# Mutating an antibody Fv against a HicA family toxin

The target is an addiction module toxin of the HicA family, from Cyanophyceae.

Target sequence: MPKLPRISGSEAVKALGRMGFYLDRQTGSHAVLKKPLVNESEEPCGEVVCVVPLHRELKTGTLAGVLKQAQVNPEEFISNL

Starting Fv, numbered sequentially along each chain: VH: QVQLQESGPGLVKPSETLSLTCTVSGFSIKGYFWHWVRQAPGKGLEWLGVIYGRVIRKYNTPFTSRLTISVDTSKNQFSLKLSSVTAADTAVYYCARSRSIYSIHWGQGTLVTVSS VL: EIVLTQSPDFQSVTPKEKVTITCRASQSMLSDLHWYQQKPDQSPKLLIKHDKELASGIPSRFSGSGSGTDFTLTINSLEAEDAATYYCQQLSSRTVTFGQGTKLEIK

A model of the two together, with the target as the first chain:
């Protein structure tokens, strides 16, 4: 895990959006993001779901948890900030 | 290279159903969000709705009762049906592709005129 | 629902001058803002993606800036071919919103 920056929840949502996630809903102070998955036949076969707290600044442990839930490469995430 | 081509009747009578097809070339239709957007003569762009697979659909609120968007993966096409049309539905209709919050990639557009 | 409001609606402009078009979102966005150019009888062409990133093949005289609710498209040295209608756009979740458009004409 590379060193993660202290970023806002909305910055994290934008970066994940650039990686194929869409905002499914916002529930209070959290954003629920989903990324559609496709199988080898390029057909939809489920989705990855992650939840991003919409704080002005995310603790790095919280961001690390979000990235694990999203199943994204942390270095690729940082390149999308 | 990805190409999007709209096709269908250029003239539709009032109260009938406007039906358009978007043919996707050079790229599989699966795994992306597919949109319909229209532009009345001299007016701005108006988003109609989107489809992804058989599960994710969303229509712009004014159209929820009249609009159907569907996909035919065997023909690599998606389609638009807009029922009960009036002259206000005269527009250039565009199909488009997107991935999440990315910008959209546009088709060429086709004019549909609603007139008796 | 996010509403995008552009300013101005119309502007008559002189070649070589700097032109600024603004787009205001009705609330802070969780999505990026994109800019399109549309010439008569053509589909819209992407100019700026992700608020400020220049799209492939677009001249460097175009630039985007802003964040949150206030966004700006700038043409630093206007050329005659830049006469067109410009739209801002956001795509979040499953919803697309366009600004009402800004038409630029050459004096």
């Amino acid at each position: 895990m590379p060193k993660l920056p202290r970023i806002s929840g909305s910055e994290a949502v934008k970066a994940l959006g650039r990686m194929g996630f869409y905002l499914d809903r916002q529930t209070g102070s959290h954003a629920v993001l989903k990324k559609p998955l496709v199988n080898e036949s390029e057909e939809p076969c489920g989705e990855v779901v992650c939840v991003v707290p919409l704080h002005r600044e995310l603790k790095t442990g919280t961001l690390a948890g979000v990235l694990k839930q999203a199943q994204v490469n942390p270095e690729e995430f940082i390149s999308n900030l | 290279q990805v190409q999007l081509q709209e096709s269908g009747p250029g003239l539709v009578k009032p109260s009938e159903t406007l039906s358009l097809t978007c043919t996707v070339s050079g790229f599989s239709i699966k795994g992306y969000f597919w949109h319909w957007v229209r532009q009345a003569p001299g007016k701005g762009l108006e988003w109609l709705g989107v489809i992804y697979g058989r599960v994710i659909r969303k229509y712009n609120t004014p159209f929820t009762s009249r609009l159907t968007i569907s996909v035919d993966t065997s023909k690599n096409q998606f389609s638009l049906k807009l029922s009960s049309v009036t002259a206000a539905d005269t527009a250039v209709y565009y199909c488009a592709r997107s991935r999440s919050i990315y910008s959209i990639h546009w088709g060429q557009g086709t004019l549909v005129t609603v007139s008796s | 629902e996010i509403v995008l409001t552009q300013s101005p609606d119309f502007q008559s402009v002189t070649p070589k001058e700097k032109v600024t078009i603004t787009c205001r979102a009705s609330q802070s966005m969780l999505s990026d803002l994109h800019w399109y150019q549309q010439k008569p009888d053509q589909s819209p062409k992407l100019l700026i993606k992700h608020d400020k990133e220049l799209a492939s093949g677009i001249p460097s005289r175009f630039s985007g800036s802003g964040s949150g609710t206030d966004f700006t498209l700038t043409i630093n040295s206007l050329e005659a071919e830049d006469a067109a209608t410009y739209y801002c756009q956001q795509l979040s979740s499953r919803t697309v919103t366009f600004g009402q458009g800004t038409k630029l004409e050459i004096k």

All structures and effects on binding described here are computed predictions, not measurements.

## Trial 1: heavy S100->F, light L30->E, light H50->Q

Scoring of heavy S100->F with light L30->E and H50->Q places predicted binding far below that of the starting design, which remains the current lead. The variant has no reliable pose. In the lead, heavy S100 lies against target G20, light L30 against target S10, L23 and L54, and light H50 against target R18. A ring may crowd the first site and a carboxylate may suit the leucines poorly, but the three effects cannot be separated.

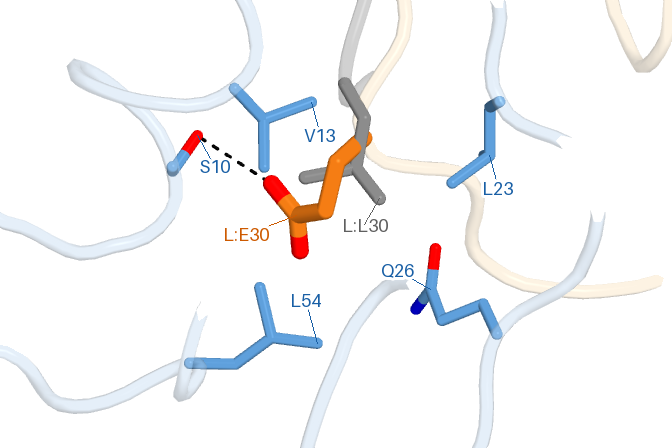
Light L30->E is shown with the old side chain gray, the new one orange, and target S10, V13, L23, Q26 and L54 blue. These views use one predicted model apiece and draw its polar contacts as dashes; the discussion ignores those that don't recur across predictions.

## Trial 2: heavy S100->L, light M29->Y, light S31->W

It seems that heavy S100->L with light M29->Y and S31->W is strongly unfavorable to predicted binding. Light M29 and S31, in CDR-L1, only graze target K14 in the lead. Leucine at heavy 100 adds bulk where serine hydrogen bonds to the backbone of target F21. All three side chains grow, so crowding is plausible, though the variant's placement is too uncertain to show it.

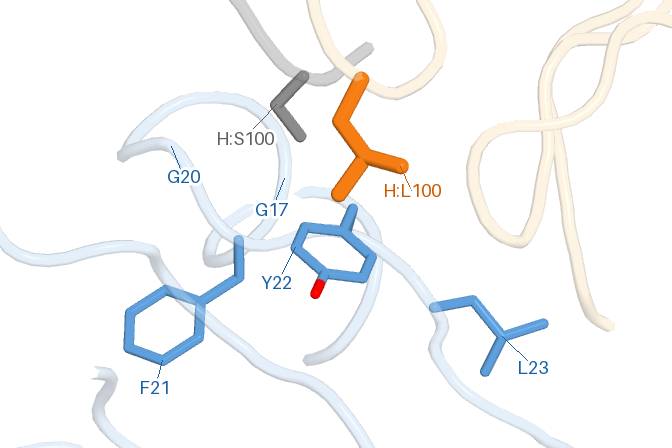
Heavy S100->L is shown beside target G17, G20, F21, Y22 and L23.

## Trial 3: heavy G31->L, heavy R99->M, light D32->Y

The variant carrying heavy G31->L and R99->M with light D32->Y has lower predicted affinity than the current lead. It yields no dependable pose, leaving only the old contacts to read. Both heavy residues are marginal to the interface, whereas light D32 forms salt bridges with K14 and R18 on the target helix. Losing that acid is a likely cost, although it is not tested alone.

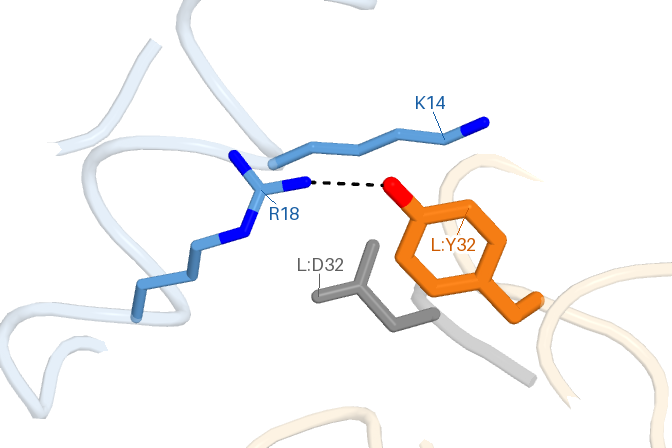
Light D32->Y is shown with target K14 and R18.

## Trial 4: heavy K30->S, heavy R54->N, heavy I101->M

Together, heavy K30->S, R54->N and I101->M score above the current lead in predicted binding, and all three are carried forward. Heavy 30 gives up a salt bridge to target E43 and moves its hydrogen bond from the backbone of target S41 to that of E42. Heavy N54 just reaches target P44, where arginine had no steady partner. In CDR-H3, heavy M101 keeps the contact with target G17 and adds Y22. The flexible methionine may fit better than branched isoleucine, but the gain belongs to the set.

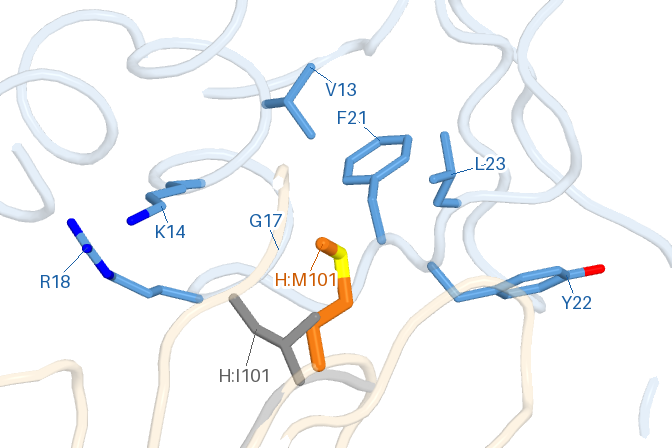
Heavy I101->M is shown among target residues including G17, R18, Y22 and L23.

## Trial 5: heavy S28->K, heavy S100->W, light S93->W

Placed in the current lead, heavy S28->K and S100->W with light S93->W appear unfavorable to modelled binding. In the lead, heavy S28 hydrogen bonds to target E42, heavy S100 rests on target G20 and Y22, and light S93 bonds to the backbone of target L23. The variant cannot be placed with confidence. An indole at heavy 100 may be too large, though the other mutations could contribute.

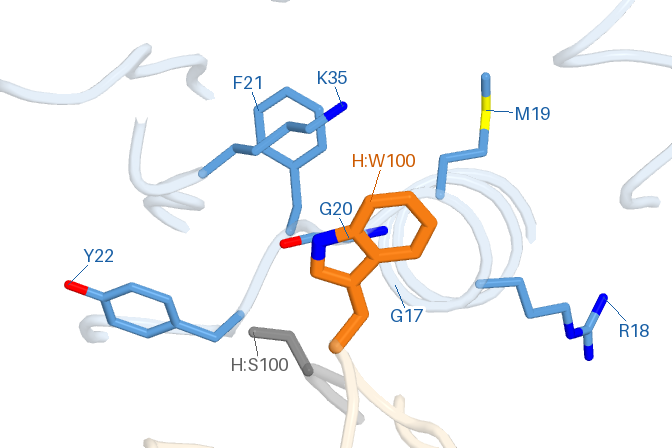
Heavy S100->W, laid onto the earlier design's pose, is shown near target G17 through Y22 and K35.

## Trial 6: heavy S30->T

With heavy S30->T, predicted affinity is similar to that of the current lead, so serine stays. Threonine preserves the packing and the hydrogen bond to the backbone of target E42, and adds a bond to its side chain. Elsewhere, heavy Y102 loses its bond to the backbone of target R18. Either small hydroxyl residue seems to suit this target loop.

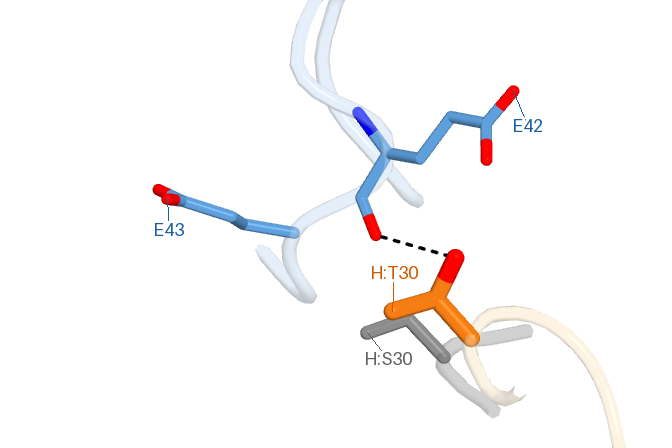
Heavy S30->T is shown with target E42 and E43.

## Trial 7: heavy S100->G

Scoring of heavy S100->G places predicted binding far above the current lead, and this variant takes over. Serine pressed on target G20 and Y22, while glycine only skims target G17 and G20 through Y22. Neighboring heavy R99 now lies against target G20 and hydrogen bonds to the backbone of M19, despite approaching the like charge of target K35. Removing the side chain probably lets CDR-H3 settle closer, which also fits the poor results with large residues here.

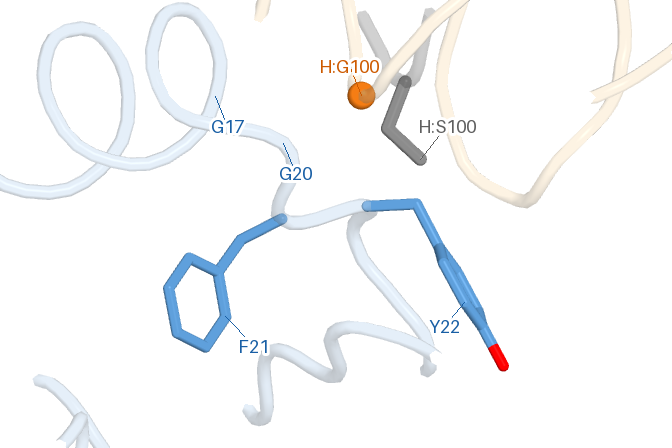
Heavy S100->G is shown against target G17, G20, F21 and Y22.

## Trial 8: heavy F33->V, light L30->K, light R94->N

It seems that combining heavy F33->V with light L30->K and R94->N is very unfavorable to computed binding. In the lead, heavy F33 covers target Y22 and P36, light L30 meets target L23 and L54, and light R94 lies on target Y22 while pairing with D24. No trustworthy pose remains, perhaps because two supports for target Y22 shrink just as a charge enters the leucine patch.

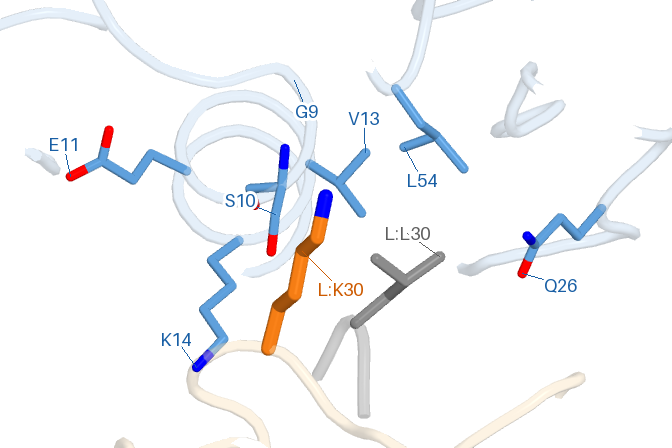
Light L30->K, laid onto the earlier design's pose, is shown near target residues including S10, V13, K14 and L54.

## Trial 9: light D51->L

The light D51->L variant has lower predicted affinity than the current lead. The CDR-L2 aspartate formed a salt bridge with target K14, whereas leucine finds no steady contact, and light D32 loses its own bridge to that lysine. This single mutation suggests that target K14 needs an acidic partner, a role a hydrocarbon side chain cannot fill.

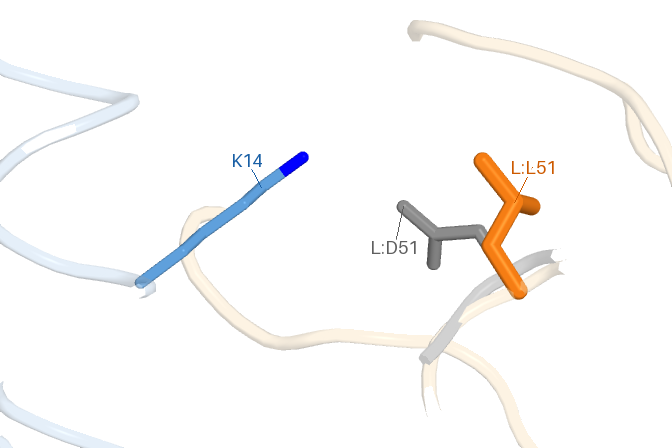
Light D51->L is shown with target K14.

## Trial 10: heavy Y52->W, heavy R99->E, heavy G100->A

Heavy Y52->W, R99->E and G100->A together score level with the current lead in predicted binding and are not kept. Tryptophan extends the contact with target P36 and P44 to L37 and V38, alanine rests on target G20 through Y22, and heavy I56 gains target Y22 and P36. However, heavy 99 disengages and heavy M101 loses its backbone bond to target G17. Added packing may offset the lost hydrogen bonds.

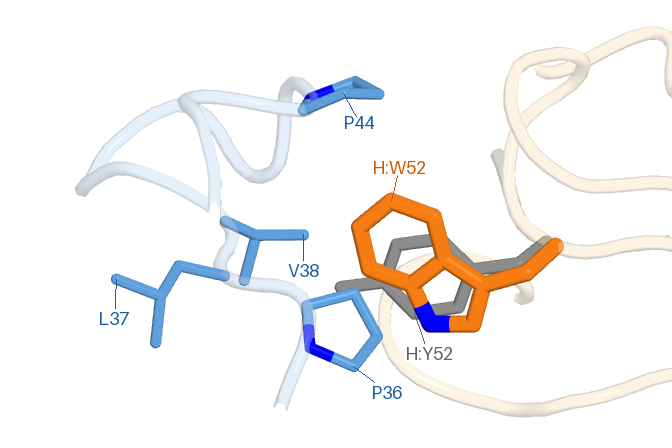
Heavy Y52->W is shown with target P36, L37, V38 and P44.

## Trial 11: heavy G53->S

Heavy G53->S appears inconsequential for predicted binding, and the current lead is unchanged. Serine turns a glancing CDR-H2 contact with target P44 into firmer packing. There seems to be room for it, but a small polar group against a proline ring probably adds little.

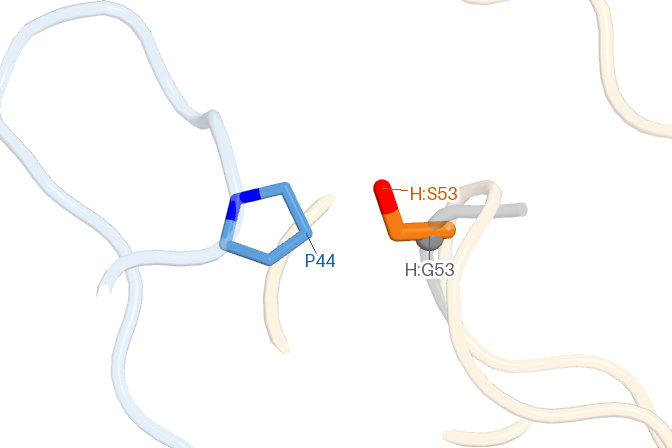
Heavy G53->S is shown beside target P44.

## Trial 12: heavy G100->I, light L30->T, light R94->W

With heavy G100->I plus light L30->T and R94->W, expected affinity is far lower than for the current lead. No convincing pose emerges. Isoleucine puts a branched side chain where glycine skimmed the target, threonine offers less hydrophobic surface to target L23 and L54, and tryptophan cannot form a salt bridge with target D24. Any of these could contribute.

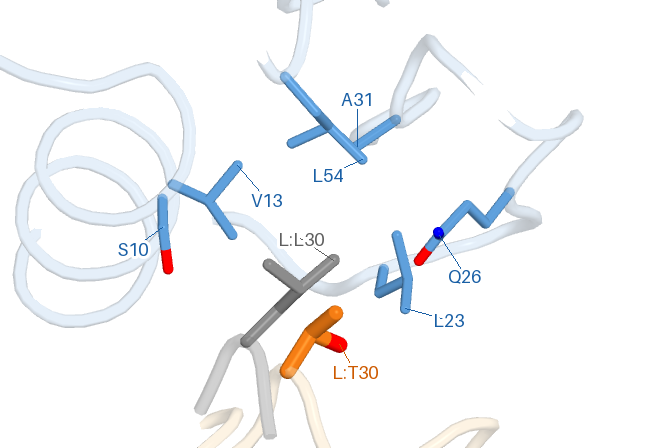
Light L30->T is shown among target S10, V13, L23, Q26, A31 and L54.

## Trial 13: light S93->F

Scoring of light S93->F puts modelled binding level with the current lead, which keeps its serine. This CDR-L3 residue made two hydrogen bonds to the backbone of target L23, one from its own backbone and one from its hydroxyl. Phenylalanine retains the first and lies against target L23, R25 and Q26, apparently an even trade for the second.

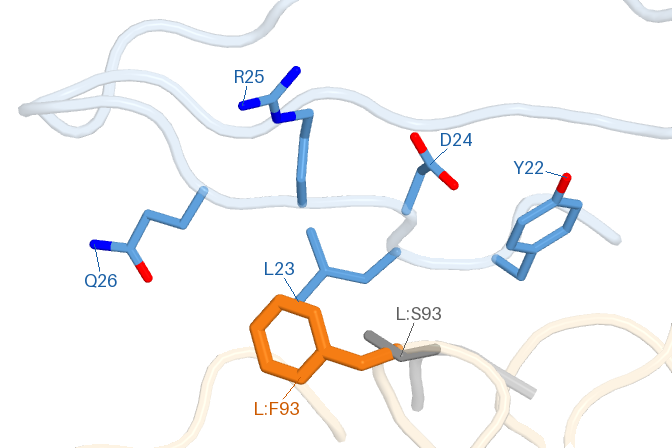
Light S93->F is shown along target Y22 through Q26.

## Trial 14: light S31->G, light S93->N, light T95->P

Light S31->G, S93->N and T95->P together seem strongly unfavorable to predicted binding. Light 31 still grazes target K14, and light 95 has no steady contact before or after. Light N93, however, loses both hydrogen bonds to target L23, and light R94 loses its salt bridge to target D24. Proline may reshape CDR-L3 and draw it off the target strand, but its effect is not isolated.

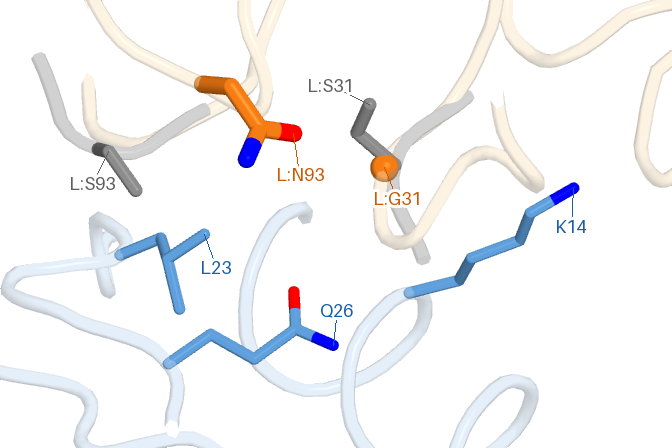
Light S93->N and S31->G are shown with target K14, L23 and Q26, with the old binder laid onto the new pose.

## Trial 15: light S93->Y

The light S93->Y variant is similar to the current lead in predicted affinity and is not adopted. Tyrosine gives up the serine hydroxyl's bond, keeps the backbone pairing with target L23, and lies along target L23 through R25. As with phenylalanine, the main chain seems to matter more here than the side chain.

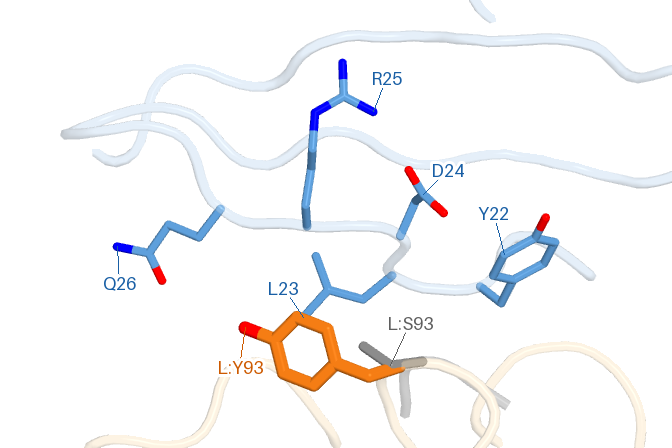
Light S93->Y is shown along target Y22 through Q26.

## Trial 16: light S92->W

Light S92->W scores below the current lead in computed binding. Tryptophan sits against target L23, which serine only brushed, but light L30 loses its contact with that leucine and light S93 loses its backbone pairing with it. The indole appears to gain one contact by displacing two more useful ones.

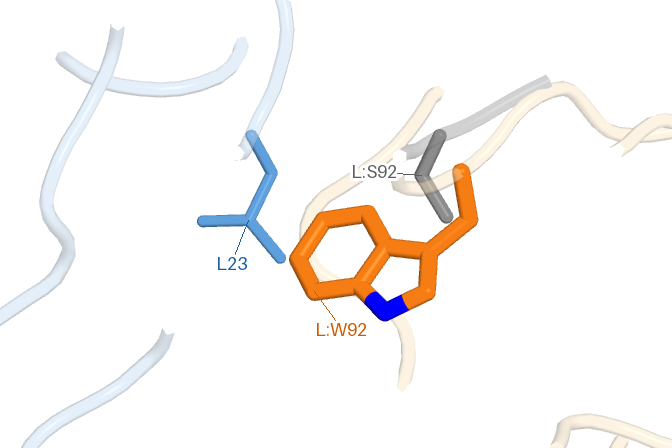
Light S92->W is shown beside target L23.

## Trial 17: heavy Y102->D

It seems that heavy Y102->D is favorable to predicted binding, and the variant becomes the current lead. Tyrosine lay against target R18, whereas aspartate only brushes target G17 and R18, and light D32 loses its salt bridge to target K14. These contacts do not explain the gain. Extra negative charge near the basic side of the helix may help, though no new salt bridge appears.

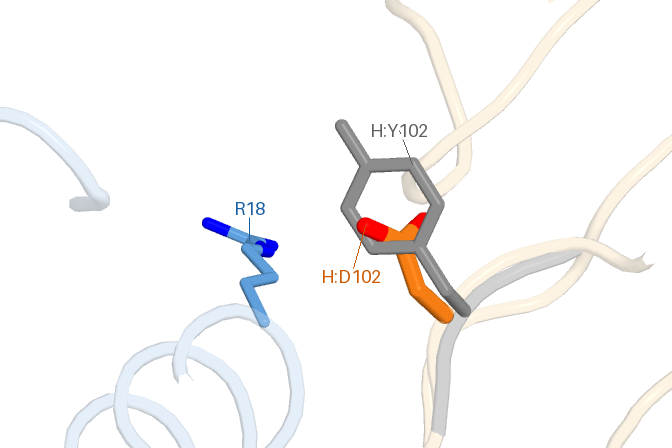
Heavy Y102->D is shown with target R18.

## The final design

The best design carries heavy K30->S, R54->N, S100->G, I101->M and Y102->D, with the light chain unchanged. It is predicted to bind far better than the start, and its interface is modelled with confidence.

Final sequence: VH: QVQLQESGPGLVKPSETLSLTCTVSGFSISGYFWHWVRQAPGKGLEWLGVIYGNVIRKYNTPFTSRLTISVDTSKNQFSLKLSSVTAADTAVYYCARSRGMDSIHWGQGTLVTVSS VL: EIVLTQSPDFQSVTPKEKVTITCRASQSMLSDLHWYQQKPDQSPKLLIKHDKELASGIPSRFSGSGSGTDFTLTINSLEAEDAATYYCQQLSSRTVTFGQGTKLEIK

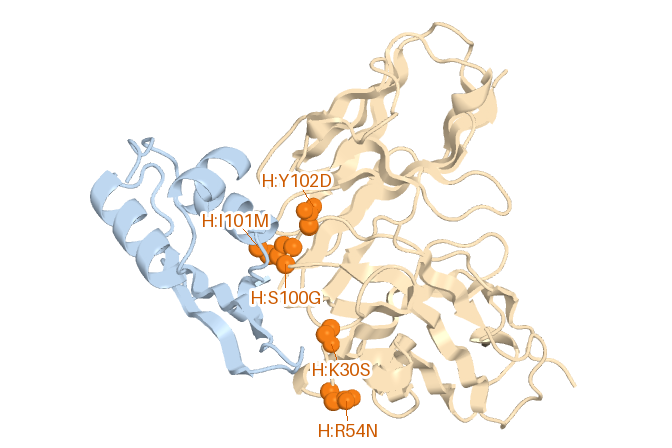
The whole final complex is shown with the target pale blue, the binder pale orange, and side chains that differ from the start as orange spheres.

## What this target wants from a binder

The predictions favor a close approach of CDR-H3 to target G17 through Y22. Glycine at heavy 100 gives the clearest gain, flanked by heavy R99 and M101, which bond to the target backbone. Alanine is tolerated in one combination, while every variant with a large residue there fares worse, always alongside other mutations.

Near target K14 and R18, the predictions favor acids: light D51 pairs with the lysine, light D32 with the arginine, and aspartate outperforms tyrosine at heavy 102. Along the target strand, they favor preserving the backbone bond from light 93 to target L23, which serine, phenylalanine and tyrosine all allow, and keeping light 92 small.

The modelled packing rests on light L30 against target L23 and L54, heavy F33 and light R94 against target Y22, and an aromatic at heavy 52 against target P36 and P44, though these positions are only mutated in combinations. Small hydroxyl residues at heavy 28 and 30 suit target E42. The predictions argue against bulk at heavy 100 or light 92, against removing the light chain's interface acids and, less certainly, against polar residues at light 30 or proline at light 95.